The target was an ABM domain-containing protein from Thermus.

Target sequence: MVKLQVNDFDAWKQVYDQFADMRREKGVDSSVVLRDATDAHAVWVIHHFPTAEGARAFARSSELREAMRQSGVVGHELWFLQEVERFVY

Starting minibinder sequence: LSPIEFQRELGKWYFHLQKVQDLIEYVEENDVSGEAREIARRMASRVDEFDSVPPSVSNYERLRALFEEIRPIFEELRRLLEREGHSGAARLLQ

This is the structural model for those sequences.
Amino acid sequence: MVKLQVNDFDAWKQVYDQFADMRREKGVDSSVVLRDATDAHAVWVIHHFPTAEGARAFARSSELREAMRQSGVVGHELWFLQEVERFVY
Amino acid sequence: LSPIEFQRELGKWYFHLQKVQDLIEYVEENDVSGEAREIARRMASRVDEFDSVPPSVSNYERLRALFEEIRPIFEELRRLLEREGHSGAARLLQ
Repeated sequence: MVKLQVNDFDAWKQVYDQFADMRREKGVDSSVVLRDATDAHAVWVIHHFPTAEGARAFARSSELREAMRQSGVVGHELWFLQEVERFVY
Repeated sequence: LSPIEFQRELGKWYFHLQKVQDLIEYVEENDVSGEAREIARRMASRVDEFDSVPPSVSNYERLRALFEEIRPIFEELRRLLEREGHSGAARLLQ
């Protein structure tokens, strides 16, 4: 999971969408994009990977750097999380 | 160190490691000096060691120590490539 600070969400999202094939190639099998309810510059992104090693390799990849540079990210916080449960009611 | 402070440090480290990875790949893809290749190999070895440590608060001091070993190697390689006229490396790190 990553929390991003972005200058402009719509500009960020346009570039984020352009890198969908790169995410798929790097092993991302699902993604969630969330906006903070009150901070228009805060974006939360959850990428799911089949392995923790894949998630770490993606986080340090040159391809992700290029995507973030093009999308106008100005700040970031990073979590490596293990999914324990996913349930749909 | 608080969990929030750790996450911010982790994020900063991983984003700098993206530049480290860019420079490793530049050395692999370009005709650089043997000195530059050796520095890049040394840097890649430290990155592999960093990547072997689970990213948790309990590992903060070990992760920080490994990152602080990588950072001067990165600067050494960056400066060497610049002195050798590899302007493509400088553009890559912009």

All structures and changes in binding described here were computed, and none was measured in an experiment.

## Trial 1: Position 21

Changing Q to E at position 21, in the binder's first helix, was predicted to weaken binding. In the starting design, Q21 formed a hydrogen bond with the target's R60. A glutamate might seem a natural partner for an arginine, but the variant could not be placed on the target with confidence, so there were no reliable new contacts to explain the loss. The starting design remained the incumbent, the best design so far.

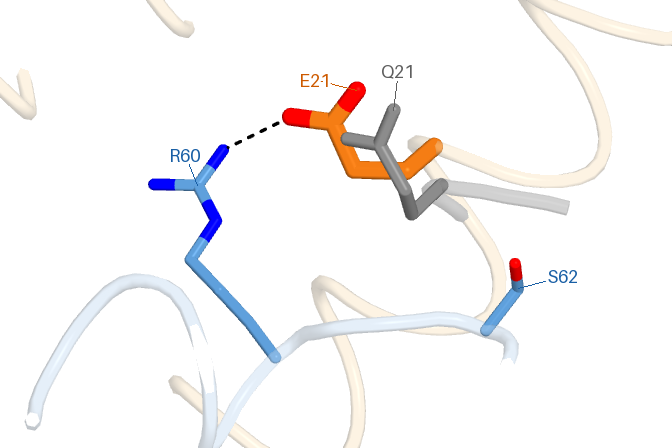
Q to E at binder position 21 near the target's R60 and S62, with the old side chain in gray, the new one in orange and target residues in blue. The close-ups each come from a single predicted structure, whose polar contacts are dashed; some don't hold up in repeat predictions, and the text doesn't count them.

## Trial 2: Position 10

With L to S at position 10, predicted affinity decreased. The binder's L10, also in the first helix, had rested against the target's F80. Serine is small and polar, a poor substitute for leucine beside an aromatic ring, so lost hydrophobic packing was a plausible cause. The variant's position on the target was too uncertain to confirm this, and leucine stayed.

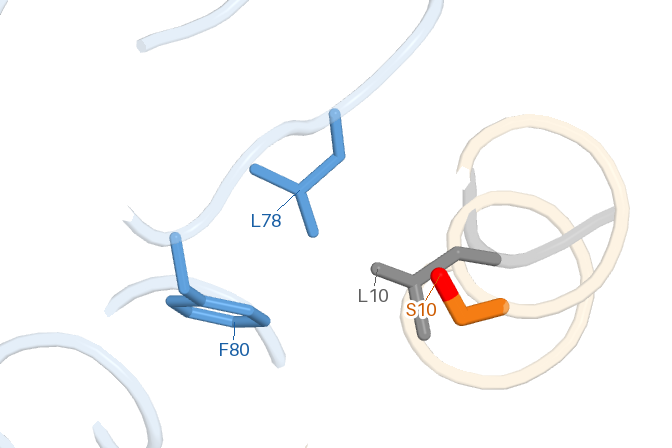
L to S at binder position 10, with the target's L78 and F80.

## Trial 3: Positions 25 and 93

This trial combined E to P at position 25 with L to A at position 93, and the pair was inferior by the score. The binder's E25 had made a hydrogen bond to the target's S62, while L93, in the fourth helix, had bonded through its backbone to the target's R65.

Proline cannot reproduce glutamate's side-chain bond and tends to disrupt helices. Alanine keeps the backbone groups but removes bulk that may have held them in place. With no dependable model of the complex, and neither change tested alone, the loss could not be assigned to either. Both were dropped.

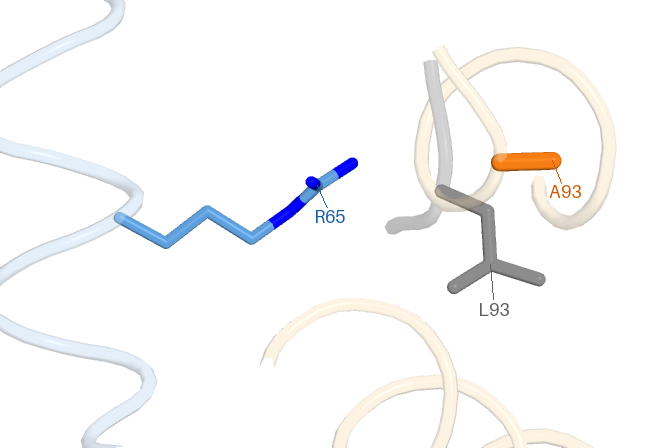
L to A at binder position 93, with the target's R65.

## Trial 4: Position 47

Substituting V to L at position 47 was predicted to diminish binding. From the binder's second helix, V47 had lain against the target's R60, whose side chain offers a nonpolar stalk beneath its charged tip. Leucine is hydrophobic too, but longer and differently branched, and it may have crowded that spot. No reliable binding arrangement emerged to test the idea, and the incumbent stood.

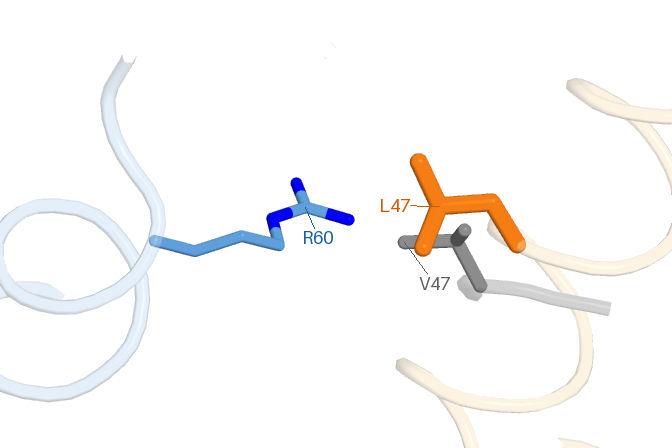
V to L at binder position 47, beside the target's R60.

## Trial 5: Position 19

The variant with K to D at position 19 was predicted to bind more weakly. The binder's K19, in the first helix, had packed against the target's R65 despite their shared positive charge. Aspartate kept contact and turned that pairing into a salt bridge.

Other interactions disappeared, however. The binder's Q7 lost its hydrogen bond to the backbone of the target's W79, its R8 stopped packing against the target's E77, and its L92 lost a backbone bond to R65. These losses may have outweighed the new charge pair. Lysine was retained.

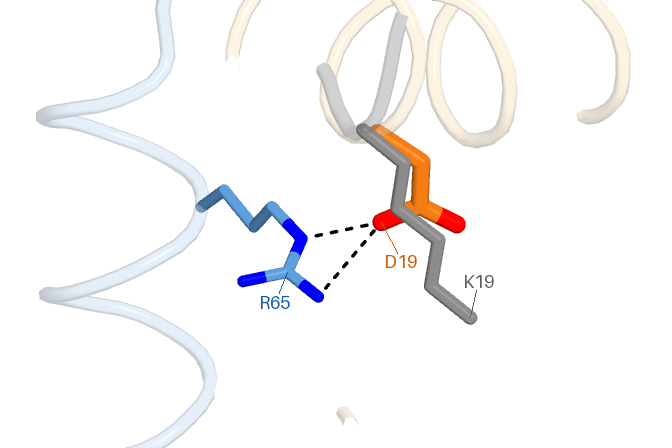
K to D at binder position 19, next to the target's R65.

## Trial 6: Position 8

Changing R to Q at position 8 left predicted affinity about the same. The binder's R8, in the first helix, had both packed against the target's E77 and formed a salt bridge with it. Neutral glutamine made no lasting contact, and the bond from the binder's Q7 to the backbone of the target's W79 also vanished. These interactions apparently contributed little on balance. The change was not carried forward.

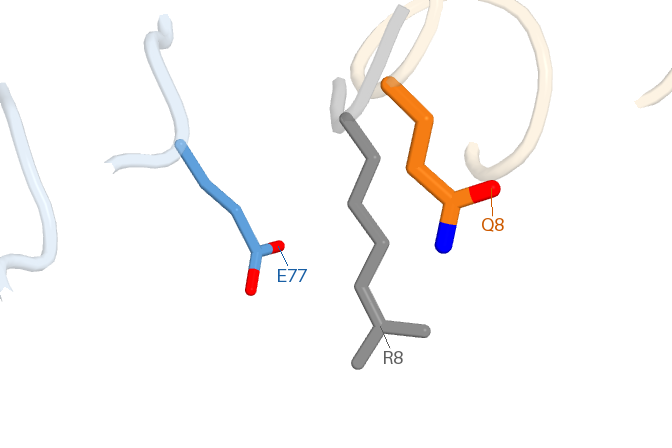
R to Q at binder position 8, with the target's E77.

## Trial 7: Position 22

D to S at position 22 was predicted to strengthen binding. In the binder's first helix, D22 had packed against the target's S62 and formed a salt bridge with its R65. Serine only grazed those residues, and the salt bridge between the binder's R8 and the target's E77 was lost as well.

The contacts did not explain the gain. One possibility is that a charged group pressed into this spot cost more in lost interactions with water than its salt bridge repaid. The S22 variant became the incumbent.

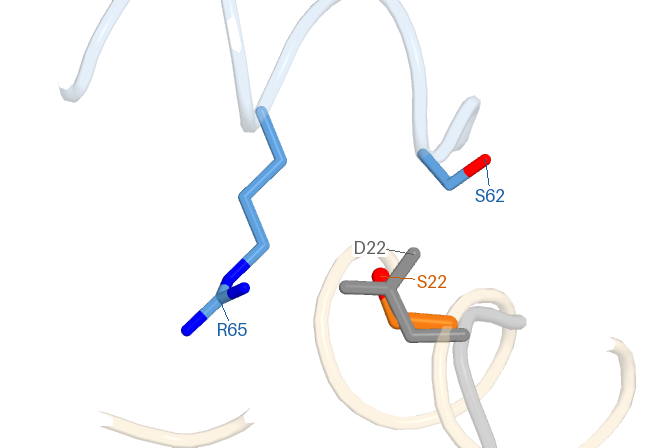
D to S at binder position 22, with the target's S62 and R65.

## Trial 8: Position 63

With L to M at position 63, predicted binding was essentially unchanged. This residue sat in the binder's third helix, and neither side chain made sustained contact with the target. Exchanging similarly sized hydrophobic residues away from the interface gave little reason to expect a difference. The incumbent kept its leucine.

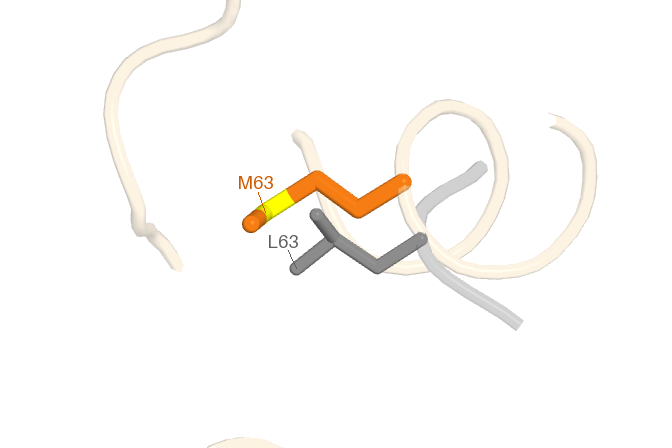
L to M at binder position 63, with no target residue close enough to be drawn.

## Trial 9: Position 7

Predicted affinity increased with Q to N at position 7. In the incumbent, the binder's Q7 had packed against W79, in a strand of the target. Asparagine kept that contact, added packing against the target's L78, and formed a backbone-to-backbone hydrogen bond with L78. The binder's L10 also gained contact with L78.

Asparagine has the same amide as glutamine on a side chain one carbon shorter, which may have let this end of the first helix settle closer to the strand. N7 joined S22 in the new incumbent.

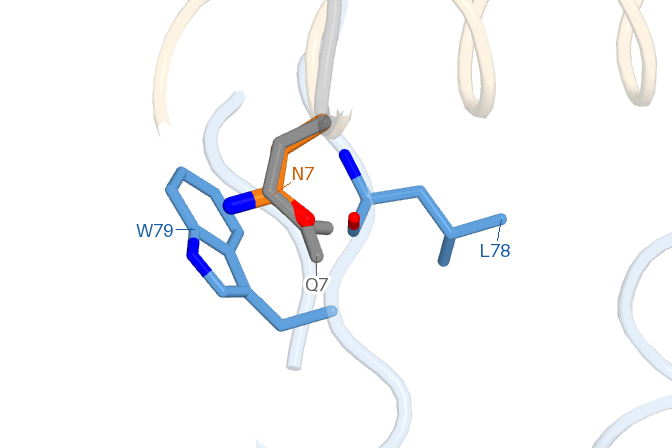
Q to N at binder position 7, alongside the target's L78 and W79.

## Trial 10: Positions 10 and 21

Together, L to A at position 10 and Q to R at position 21 were predicted to weaken binding sharply. The binder's L10 had been packing against the target's L78 and F80, and its Q21 had been hydrogen bonded to the target's R60. The variant had no trustworthy placement on the target.

Alanine would probably leave a hydrophobic gap, while arginine would bring a positive charge near R60. Either could have hurt, and their effects could not be separated. The result was consistent with the earlier losses at both positions, and neither change was kept.

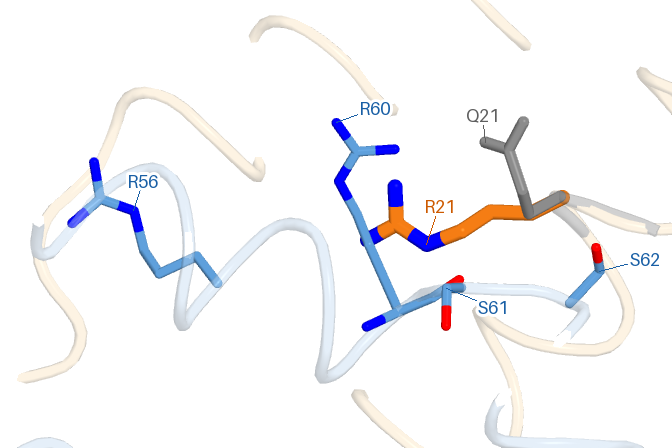
Q to R at binder position 21, with the variant laid onto the earlier design's pose near the target's R56, R60, S61 and S62.

## Trial 11: Position 18

The design with Q to N at position 18 was far inferior by the score. In the binder's first helix, Q18 had donated a hydrogen bond to the backbone of the target's A59 and packed against its R60 and R65. Asparagine kept the A59 bond and the R65 contact, and hydrogen bonded to R60, but the binder shifted on the target.

The binder's Q21 and E25 gained packing and a salt bridge, respectively, with R65. Farther along the helix, N7 lost its backbone bond to the target's L78 and its contact with W79, while L10 drew away from L78. The shorter side chain may have satisfied its local partners only by pulling the helix out of place. Glutamine stayed.

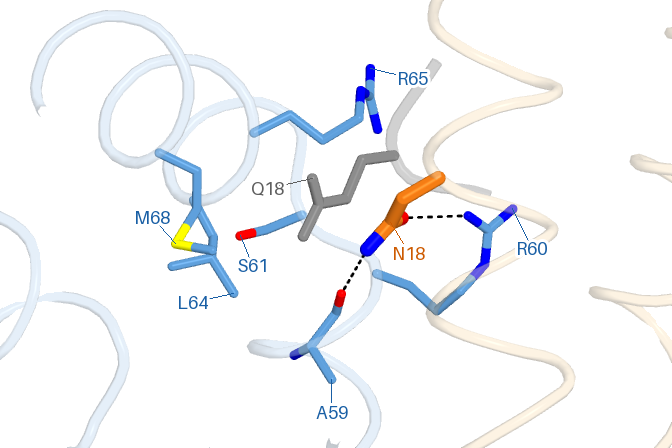
Q to N at binder position 18, among the target's A59, R60, S61, L64, R65 and M68.

## Trial 12: Position 15

F to L at position 15 was predicted to diminish binding. The ring of the binder's F15, in the first helix, had lain against the target's M68 and H76. Leucine kept H76 but exchanged M68 for the target's L78.

Contacts rearranged along the helix. The binder's N7 bonded to the backbone of the target's F80, while its L17 and Q18 gained packing against the target's R60 and A59, respectively. Meanwhile, N7 lost its L78 backbone bond and W79 contact, and L10 no longer packed against L78. The broad aromatic ring probably seated the helix better than leucine could, and it was retained.

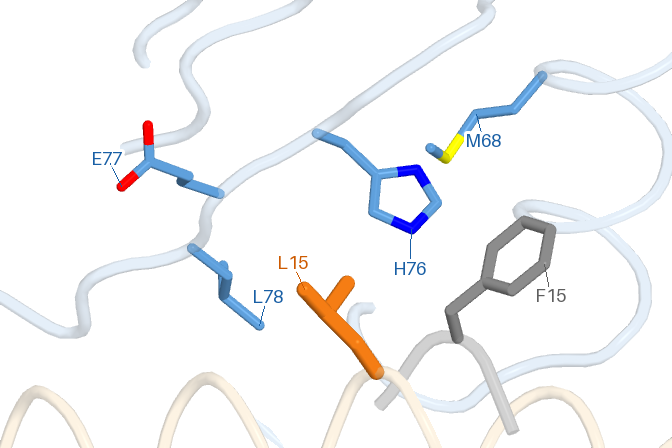
F to L at binder position 15, with the target's M68, H76, E77 and L78.

## Trial 13: Position 19

Predicted affinity decreased with K to V at position 19. Valine packed against the target's R65, just as lysine had, so the contacts offered no clear explanation. Both valine and the earlier aspartate are shorter than lysine and less favorable in a helix, which suggested that reach or helix stability mattered more here than avoiding like charges. The incumbent was unchanged.

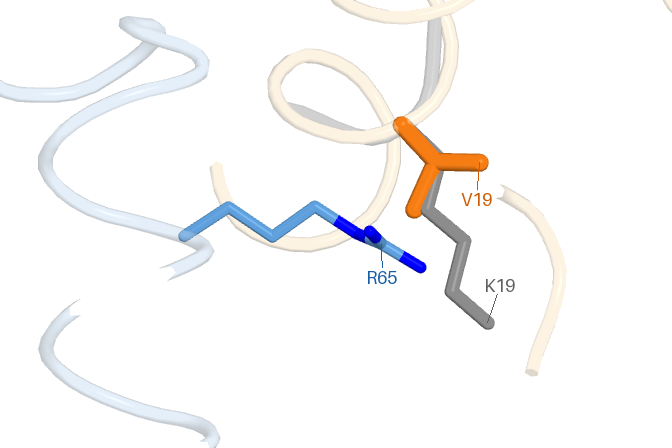
K to V at binder position 19, beside the target's R65.

## Trial 14: Positions 7 and 18

A variant carrying N to G at position 7 and Q to S at position 18 was predicted to bind more weakly. Glycine preserved the backbone bond to the target's L78 but gave up packing against L78 and W79. Serine still touched the target's R60 and R65 and added hydrogen bonds to R65, but lost the bond to the backbone of the target's A59.

Elsewhere, the binder's P3 gained a backbone bond to W79, and its F15 and S22 made new contacts with R65. These additions apparently did not make up for trimming both side chains, though each change's share was unknown. Both were discarded.

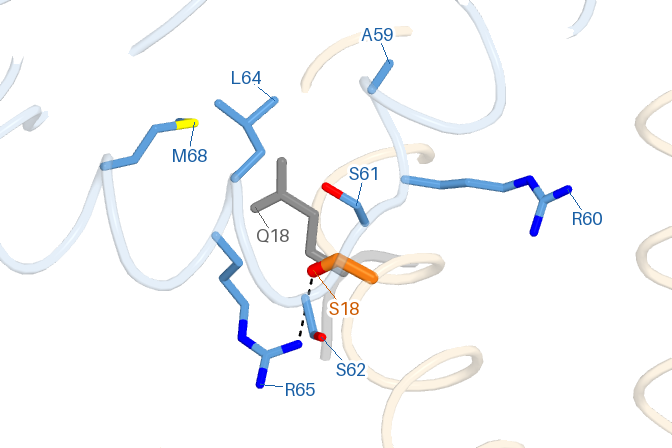
Q to S at binder position 18, among the target's A59, R60, S61, S62, L64, R65 and M68.

## Trial 15: Positions 55 and 94

Combining P to I at position 55 with Q to S at position 94 was predicted to boost binding. In a binder loop, isoleucine packed against the target's R56 and F80, as proline had. At the binder's C-terminus, glutamine had only brushed the target's R65 and R69, and serine just skimmed R65.

New hydrogen bonds reached R56 from the binder's Y14 and from the backbones of its F50 and V53. In exchange, the binder's N7 and G11 lost backbone bonds to the target's L78 and H76, respectively, and its L10 lost contact with L78. Replacing rigid proline may have let the loop close around R56, but neither change was tested alone. Both entered the incumbent.

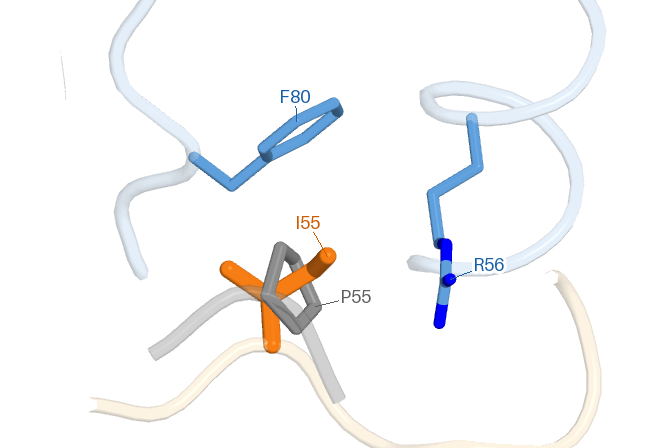
P to I at binder position 55, against the target's R56 and F80.

## Trial 16: Position 66

L to I at position 66 made no appreciable difference to predicted binding. Neither residue, in the binder's third helix, engaged the target consistently. The swap preserved size and hydrophobicity, and the fold presumably accommodated the different branching. It was not adopted.

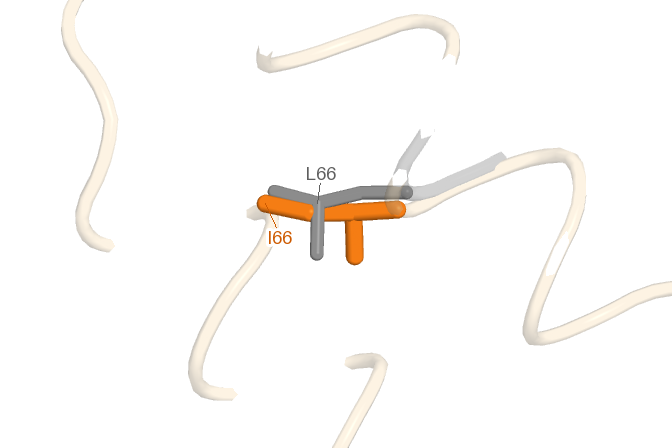
L to I at binder position 66, with no target residue near enough to be shown.

## Trial 17: Position 65

The variant with A to S at position 65 was about level with the incumbent by the score. This position also lay in the binder's third helix, with no persistent target contact before or after. The added hydroxyl found no steady partner on the target, and alanine stayed.

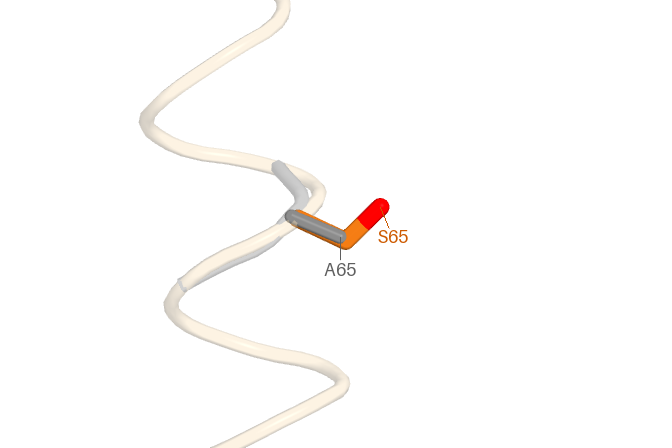
A to S at binder position 65, with no target residue close enough to appear.

## The best design and what the target favors

The best design came from trial 15 and carried Q to N at position 7, D to S at position 22, P to I at position 55 and Q to S at position 94. It was predicted to bind far more tightly than the starting design, and its interface was modelled with confidence.

Final sequence: LSPIEFNRELGKWYFHLQKVQSLIEYVEENDVSGEAREIARRMASRVDEFDSVPISVSNYERLRALFEEIRPIFEELRRLLEREGHSGAARLLS

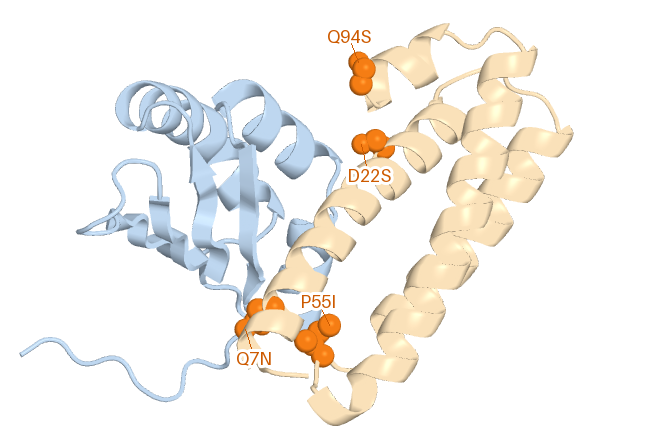
The whole final complex, with the target in pale blue, the binder in pale orange and the side chains that differ from the start as orange spheres.

The predictions favored a first helix that fitted closely against the target's strand residues: binder N7 on W79, a sizeable hydrophobic L10 on F80, and aromatic F15 on H76. The binder's Y14, never varied, spanned the target's A59, R60, L78 and F80 and hydrogen bonded to R56.

Around the target's arginines, the predictions favored suitable reach and hydrogen bonding over added charge pairs. That meant glutamine at binder position 18 to reach the backbone of A59, neutral Q21 and compact V47 at R60, long K19 against R65, and serine rather than aspartate at position 22. The binder's D51 kept a salt bridge to R60, its E25 bonded to the target's S62, and its backbone groups held R56 from positions 50, 51 and 53 and R65 from positions 92 and 93. Hydrophobic I55 lay on R56 and F80, though it was favored only in combination with S94.

The predictions argued against shrinking binder residues 10, 15, 18 or 19, enlarging 47, or putting a charge at 21, and they disfavored proline at 25 combined with alanine at 93. The salt bridge from position 8 appeared dispensable, and conservative changes in the third helix offered no predicted gain.